# An antibody Fv against tropinone reductase I

The surface this antibody Fv covers on tropinone reductase I from Oryza consists of a helix rich in charged residues, the loop leading into it, and a neighboring stretch of hydrophobic side chains. All structures and binding effects described here come from computation, and none has been measured.

Target sequence: MASSGAGRDERWILAGATALVTGGSKGIGRAIVEELVGFGSTVHTCARSEAELSRCQEELTAKGLAVSFSVCDVSVRTDREELVSRVRELFGGKLNILIFTIW

Starting design: VH: QVQLQQSGAELVKPGASVKLSCKASGYTFTLYDMQWVKQRPGQGLEWIGEIYPLFGTINYNQKFKGKATLTVDTSSSTAYMQLSSLTSEDSAVYYCANLRVSSAYWGQGTTLTVSS VL: DVVMTQTPLSLPVSLGDQASISCRSSQSYDEEYSLRRVHWYLQKPGQSPKLLIYKGSNRASGVPDRFSGSGSGTDFTLKISRVEAEDLGVYFCSQEANFRLTFGGGTKLEIK

Here is the predicted structure of the unmutated complex.
């Protein structure tokens, strides 16, 4: 169970880890993105539309959290392939954490 | 350089099961979907399902649930499809395919004949 | 479920003719992205299918510019401006969405 934000300083630190979280613009995926960035991970996430990503970006920026984004409908094969290719580019071929969520 | 080498032709009796293989080379196996497709003689292509090792997901065409079981062995870069309770309707060529965005790689096909 | 209907089933042509193959989806997805979910394959006799057109209108590597794809909504078209002998075979469209891949029934391009 996720702890409150007050306990984060005493938890495991993920500095330098790279992560892809699909469906990270809202809901459980969004919460996971925020926690991973808070522990020092470099995080990439996706959402189905540009409007959704822009809204998410504004909200995370307001919290001081930096996350990279792409548009991807994970139910569409070519979108998944493009997402993987993008992540390989961004992370220099290294991905430490993968969390797949469906919206 | 990408190659998908499928196992050889199979002749089996009705009611049996068979496990077809598709060995991949020339790319990082775990990063890409593997698709399986059926083609009966003189007929079109019928999607069976996909297995995506990176995401740990398997998606089946509803028609093939209970008929086909998709697995992978990442240490040998090999995808497998088991077909169960075989009938003459299962006689076909079966393809594995790595379908990317701007390119596609298909295995050579495995002919399965179900005959009494 | 989604059905892709190809017409015609058989398309006899003379070499040098134009050819047009139609594919219709039973369901429209997001209109902005409907074309990008459609791909075209050619299967020559005795061979595995090969990708011709991806995302509705983009030619795969090595595919001559006499092939073009277009469409919107539920209607998609593959055109061959001047048919050559190497173009003979069965053409399939496909659509992808909702964790599924669906093929059309195929169009056999053959010499009359």
């Amino acid at each position: 169970m996720a702890s409150s934000g007050a306990g984060r300083d005493e938890r495991w630190i993920l500095a330098g880890a790279t992560a892809l979280v699909t469906g990270g613009s809202k809901g459980i995926g969004r919460a996971i993105v925020e926690e991973l960035v808070g522990f020092g991970s470099t995080v990439h996430t996706c959402a189905r539309s540009e409007a959704e990503l822009s809204r998410c970006q504004e909200e995370l920026t307001a919290k001081g959290l930096a996350v990279s984004f792409s548009v991807c409908d994970v139910s569409v094969r070519t979108d998944r392939e493009e997402l993987v290719s993008r992540v390989r580019e961004l992370f220099g071929g290294k991905l430490n954490i993968l969390i797949f969520t469906i919206w | 350089q990408v190659q998908l080498q499928q196992s050889g032709a199979e002749l089996v009796k009705p009611g049996a099961s068979v496990k077809l293989s598709c060995k991949a080379s020339g790319y990082t196996f775990t990063l890409y979907d593997m698709q399986w497709v059926k083609q009966r003689p003189g007929q079109g292509l019928e999607w069976i399902g996909e297995i995506y090792p990176l995401f740990g997901t398997i998606n089946y065409n509803q028609k093939f649930k209970g008929k086909a079981t998709l697995t992978v062995d990442t240490s040998s870069s090999t995808a497998y499809m088991q077909l169960s309770s075989l009938t003459s309707e299962d006689s076909a060529v079966y393809y594995c395919a790595n379908l990317r965005v701007s390119s596609a790689y298909w295995g050579q096909g495995t002919t399965l004949t179900v005959s009494s | 479920d989604v059905v892709m209907t190809q017409t015609p089933l058989s398309l006899p042509v003379s070499l040098g003719d134009q050819a047009s193959i139609s594919c219709r989806s039973s369901q429209s997805y997001d209109e902005e992205y409907s074309l990008r979910r459609v791909h075209w394959y050619l299967q020559k006799p005795g061979q595995s299918p090969k990708l011709l057109i991806y995302k509705g209108s983009n030619r795969a590597s090595g595919v001559p510019d006499r092939f073009s794809g277009s469409g919107s909504g539920t209607d998609f078209t593959l055109k061959i401006s001047r048919v050559e002998a190497e173009d003979l075979g069965v053409y399939f469209c496909s659509q992808e969405a909702n964790f599924r891949l669906t093929f059309g029934g195929g169009t056999k391009l053959e010499i009359k």

Numbering runs sequentially along each chain, without antibody-specific conventions. Binder residues are marked VH or VL, and unmarked residues belong to the target. Each variant is built on, and compared with, the best design so far, called the incumbent.

## Arg88 and Arg77, at opposite ends of the helix

The first variant is VH L31D, in CDR-H1, where the leucine rests against Val84 and Arg88. Computed binding goes up sharply, and this variant becomes the incumbent. The aspartate stays in contact with Val84 and forms a salt bridge with Arg88. A carboxylate probably suits this spot because it complements the arginine's positive charge, which leucine cannot do.

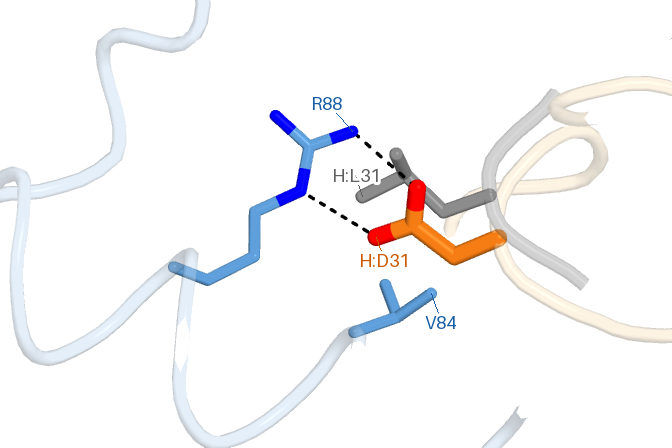
VH L31D beside Val84 and Arg88, with the old side chain gray, the new one orange and target residues blue, as in all close-ups. Throughout, dashed lines are the polar contacts of just the one model drawn; the text goes by what most predictions agree on, which may be fewer bonds.

In CDR-H3, VH L99G removes a side chain that lies against Arg77, from a residue whose backbone also hydrogen-bonds to that arginine. The calculation disfavors it. Glycine only grazes Arg77 and Glu81, and the next residues in the loop lose hydrogen bonds to both. Lost packing and a more flexible backbone are plausible causes.

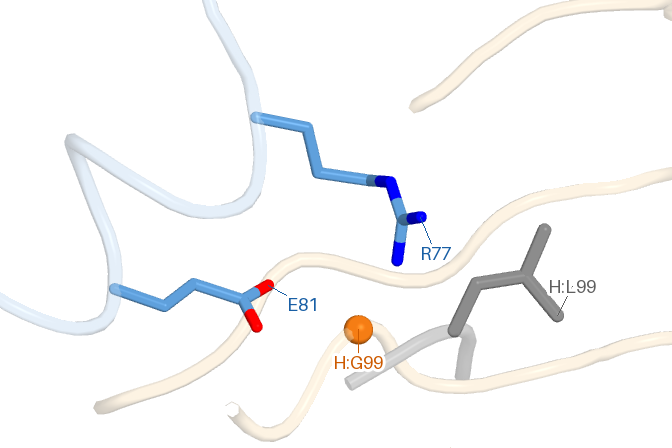
VH L99G with Arg77 and Glu81.

VH D31Q exchanges the aspartate that touches Val84 and pairs with Arg88 for a longer, neutral amide. Computed binding falls steeply. The modelled complex is too uncertain for its contacts to be read, although giving up the charge that pairs with Arg88 is a reasonable suspect.

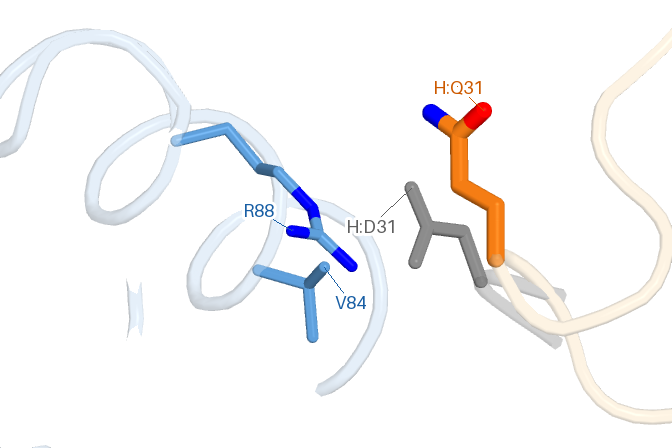
VH D31Q laid onto the earlier design's pose, with Val84 and Arg88.

Next comes VH R100I, replacing a CDR-H3 arginine that contacts Glu81 and hydrogen-bonds to Arg77 through its backbone. Computed binding is essentially unchanged, so the incumbent stays. Isoleucine makes only glancing contact with either residue, while VH Asp33 comes to touch Arg77 and VH Tyr52 to touch Glu81. The arginine appears dispensable, perhaps because nearby residues compensate.

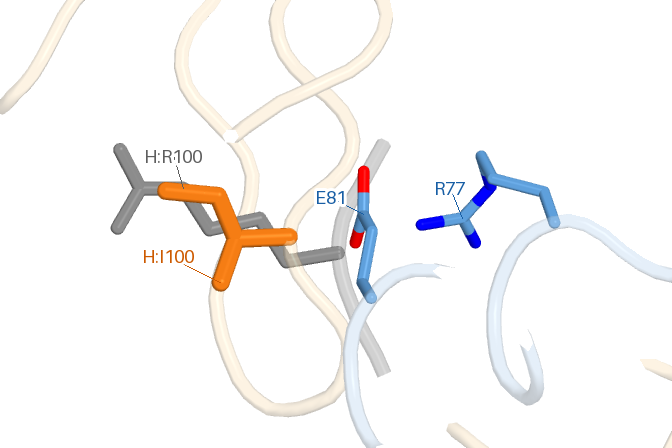
VH R100I with Arg77 and Glu81.

## Around Arg80 and Arg77

VH Tyr52, in CDR-H2, lies against Arg80, and VH Y52K replaces its ring with a flexible, positively charged chain. This variant is strongly disfavored by the calculation. No dependable binding arrangement emerges, so the explanation rests on general chemistry: an aromatic ring can lie flat against an arginine, whereas a lysine would tend to repel it.

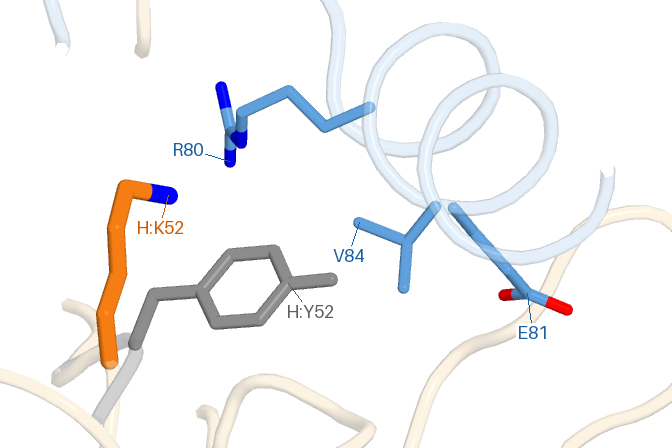
VH Y52K superimposed on the earlier design's pose, with Arg80, Glu81 and Val84.

In CDR-H1, VH Asp33 forms a salt bridge with Arg80, and VH D33Q makes that position neutral. Computed binding goes down. Glutamine hydrogen-bonds to both Arg80 and Glu81, but the salt bridge is gone, and VH Tyr52 and VH Leu54 lose contact with Arg80 and Val84, respectively. Neutral hydrogen bonds seem an incomplete replacement for the charge pair.

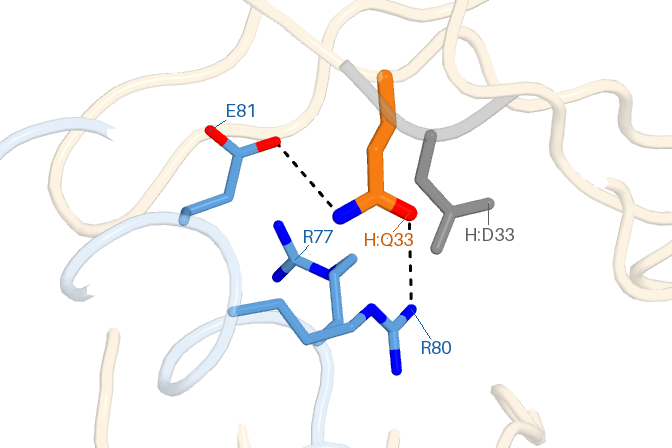
VH D33Q with Arg77, Arg80 and Glu81.

VH D33P swaps the same partner of Arg80 for a rigid, nonpolar ring. The calculation disfavors this substitution too. Proline merely brushes Glu81, and VH Tyr52 trades its packing against Arg80 for a hydrogen bond. Both replacements for VH Asp33 remove the salt bridge and disturb neighboring contacts, which suggests that the acid helps organize this region.

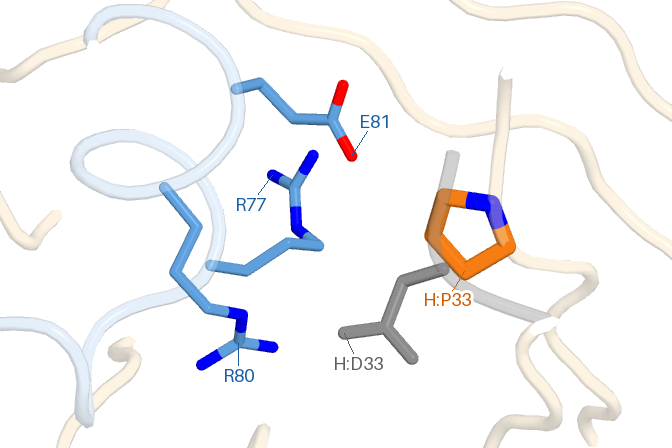
VH D33P with Arg77, Arg80 and Glu81.

With VH L99V, the leucine that lies against Arg77 and bonds to it through the backbone becomes a shorter, branched residue. Computed binding drops. Valine keeps both interactions, so its own contacts do not explain the result. VH Tyr32, VH Arg100 and VH Val101 all lose interactions with Glu81, however. Together with the glycine variant, this hints that leucine helps hold the loop in shape.

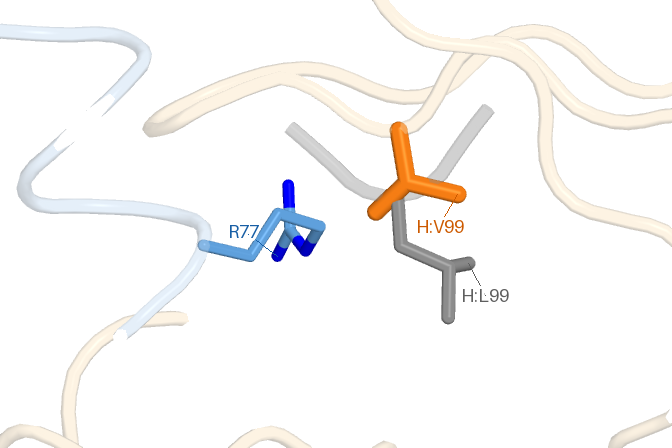
VH L99V with Arg77.

## The hydrophobic patch and the helix beside it

VH L54F enlarges a CDR-H2 side chain that touches Val84 and Leu98. The calculation strongly favors it, and the new incumbent carries VH Phe54 alongside VH Asp31. The ring keeps Val84 and reaches Leu20 and Leu95, although the Leu98 contact drops away in this model. VH Tyr52 also gains Val84, and VH Phe55 gains Leu83. The larger side chain probably covers this nonpolar patch more completely.

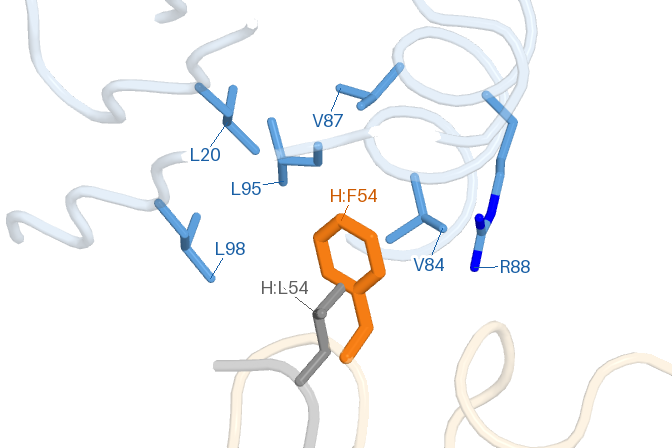
VH L54F with Leu20, Val84, Val87, Arg88, Leu95 and Leu98.

In CDR-L3, VL E96A shortens a glutamate that contacts Val76, Arg77 and Thr78. It forms a salt bridge with Arg77 and hydrogen bonds to the Thr78 side chain and the backbone of both Arg77 and Thr78. Computed binding goes down markedly. Alanine hardly reaches Val76 or Arg77, and VL His39 loses its hydrogen bond to Arg77. The carboxylate likely matters because it satisfies both the arginine and the exposed backbone amides at the start of the helix.

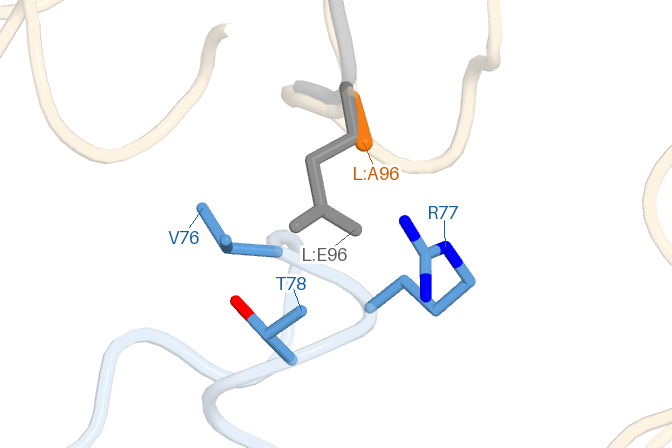
VL E96A with Val76, Arg77 and Thr78.

The next variant combines VH E50P and VH F54Y. The glutamate forms a salt bridge with Arg80, and the phenylalanine sits against Leu20, Val84 and Leu95. The pair is heavily disfavored by the calculation. The Fv settles in a different position, neither new residue holds a consistent contact with the target, and VH Asp31 parts from Arg88. The lost charge, the proline's backbone constraint or a hydroxyl in a nonpolar patch could each contribute, but this variant cannot separate them.

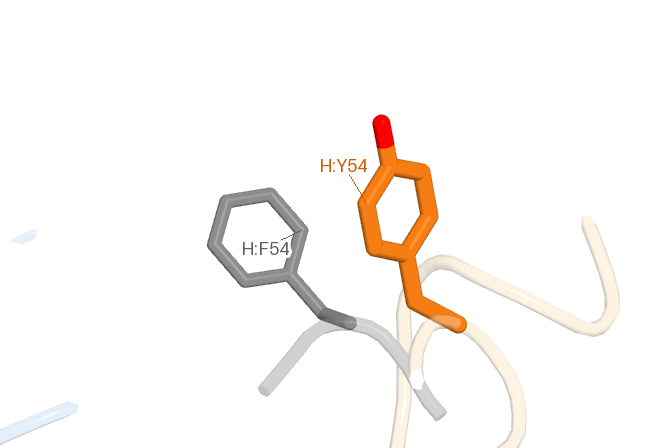
VH F54Y with the old binder laid onto the new pose, where no target residue is close enough to be drawn.

VH V101I adds a methylene to a CDR-H3 valine that touches Thr78, Glu81 and Glu82 and has a backbone hydrogen bond to Glu81. Computed binding holds about level, and the substitution is not carried forward. Isoleucine reproduces the same contacts, so there seems to be room for the extra carbon but little to gain from it.

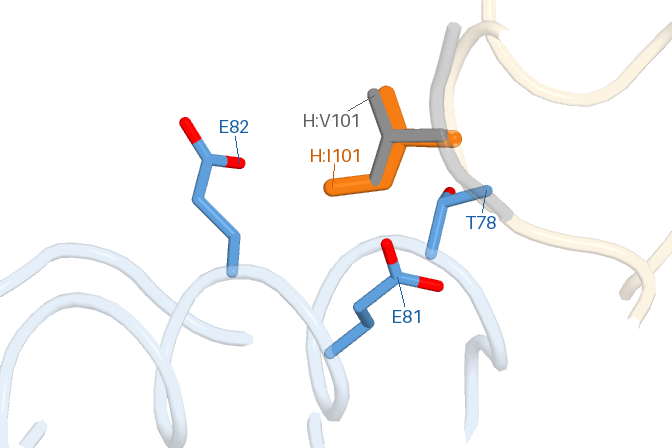
VH V101I with Thr78, Glu81 and Glu82.

## CDR-H1 on the helix and CDR-L3 on the loop

VH D31S puts a small hydroxyl side chain in place of the aspartate that contacts Val84 and forms a salt bridge with Arg88. The result is a large fall in computed binding. Serine still touches Arg88 and hydrogen-bonds to it, but loses the salt bridge and Val84. Leucine, glutamine and serine all fare much worse than aspartate here, pointing to negative charge, beyond mere polarity, as the useful property.

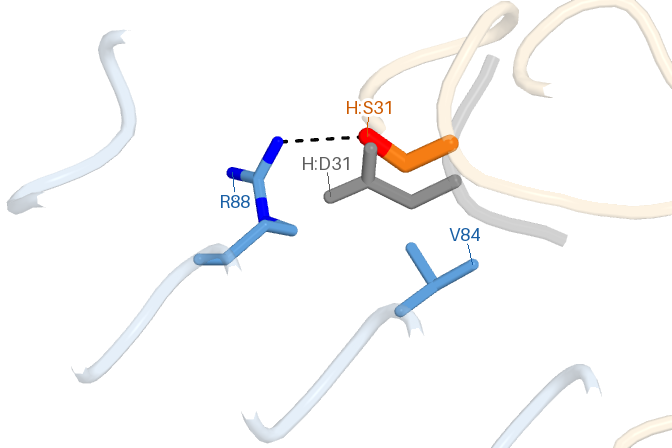
VH D31S with Val84 and Arg88.

VL Phe99, in CDR-L3, lies against Val74, Ser75 and Ile102, and its backbone hydrogen-bonds to that of Ser75. VL F99H substitutes a smaller, polar ring. The calculation strongly disfavors the variant. Histidine keeps its interactions with Ser75, touches Trp103 and hydrogen-bonds to Arg80, but lets go of Val74 and Ile102. The new polar contact apparently cannot make up for the hydrophobic ones.

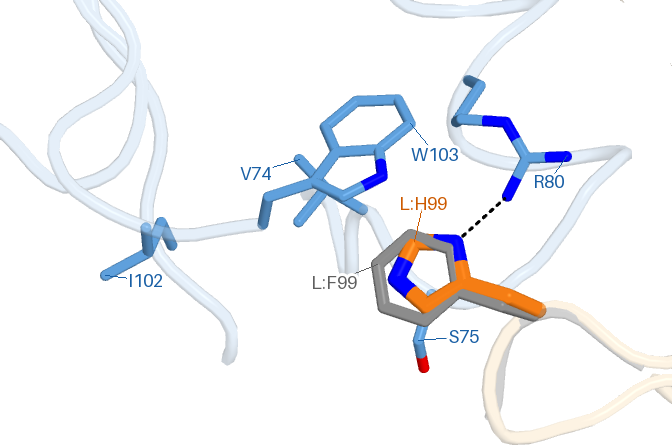
VL F99H with Val74, Ser75, Arg80, Ile102 and Trp103.

VL F99I tries an aliphatic side chain in place of the same ring, among Val74, Ser75 and Ile102. Again computed binding goes down sharply. Isoleucine retains Ser75 and Ile102 but misses Val74, and VH Phe55 loses Leu83, as it does in the histidine variant. Hydrophobicity alone seems insufficient, and the size and flat shape of phenylalanine probably count as well.

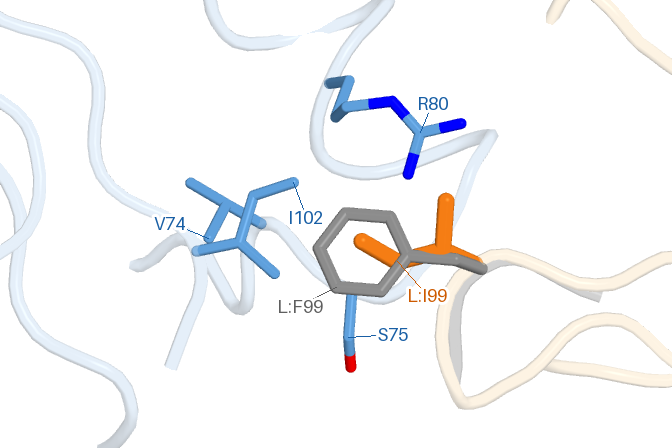
VL F99I with Val74, Ser75, Arg80 and Ile102.

VH Y32H and VL A97G arrive together. The CDR-H1 tyrosine rests against Glu81, while the CDR-L3 alanine only skims Ser75 and Val76. Computed binding goes up, and both substitutions enter the incumbent. Histidine stays against Glu81 and adds a hydrogen bond to it, while glycine makes only faint contact with Ser75. VH Asp33 gains a backbone hydrogen bond to Glu81, despite their like charges being close, and CDR-H3 loses contacts with that glutamate. The histidine's bond or extra flexibility in CDR-L3 might help, but neither substitution is tested alone.

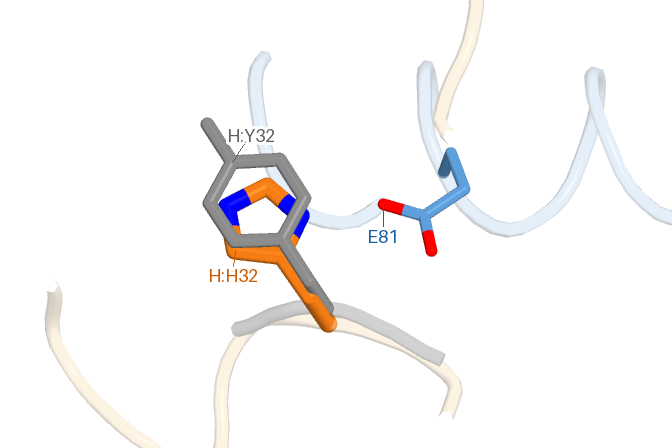
VH Y32H with Glu81.

## The whole interface

The best design overall carries VH L31D, VH Y32H, VH L54F and VL A97G. Its computed binding is far above that of the starting design, and its interface is predicted with confidence.

Final design: VH: QVQLQQSGAELVKPGASVKLSCKASGYTFTDHDMQWVKQRPGQGLEWIGEIYPFFGTINYNQKFKGKATLTVDTSSSTAYMQLSSLTSEDSAVYYCANLRVSSAYWGQGTTLTVSS VL: DVVMTQTPLSLPVSLGDQASISCRSSQSYDEEYSLRRVHWYLQKPGQSPKLLIYKGSNRASGVPDRFSGSGSGTDFTLKISRVEAEDLGVYFCSQEGNFRLTFGGGTKLEIK

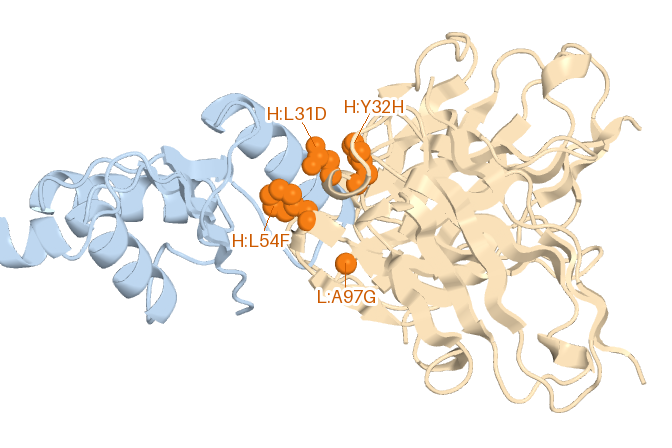
The final complex, with the target pale blue, the binder pale orange and side chains that differ from the start shown as orange spheres.

The predictions favor an acidic partner for each arginine along the helix: VH Asp31 for Arg88, VH Asp33 for Arg80 and VL Glu96 for Arg77 and adjacent Thr78. VH Glu50 also pairs with Arg80, though its contribution is not isolated.

They also favor aromatic rings around these charge pairs: VH Phe54 on the patch formed by Leu20, Val84, Leu95 and Leu98, VL Phe99 against Val74 and Ile102, and VH Tyr52 beside Arg80. Leucine is preferred at VH 99, and histidine at VH 32 is favored in combination with glycine at VL 97. VH 100 and VH 101 each tolerate isoleucine without a computed gain.

The changes to avoid, by these calculations, are neutralizing the acids, placing a lysine next to Arg80, shrinking VH Leu99 or VL Phe99, and combining proline at VH 50 with tyrosine at VH 54.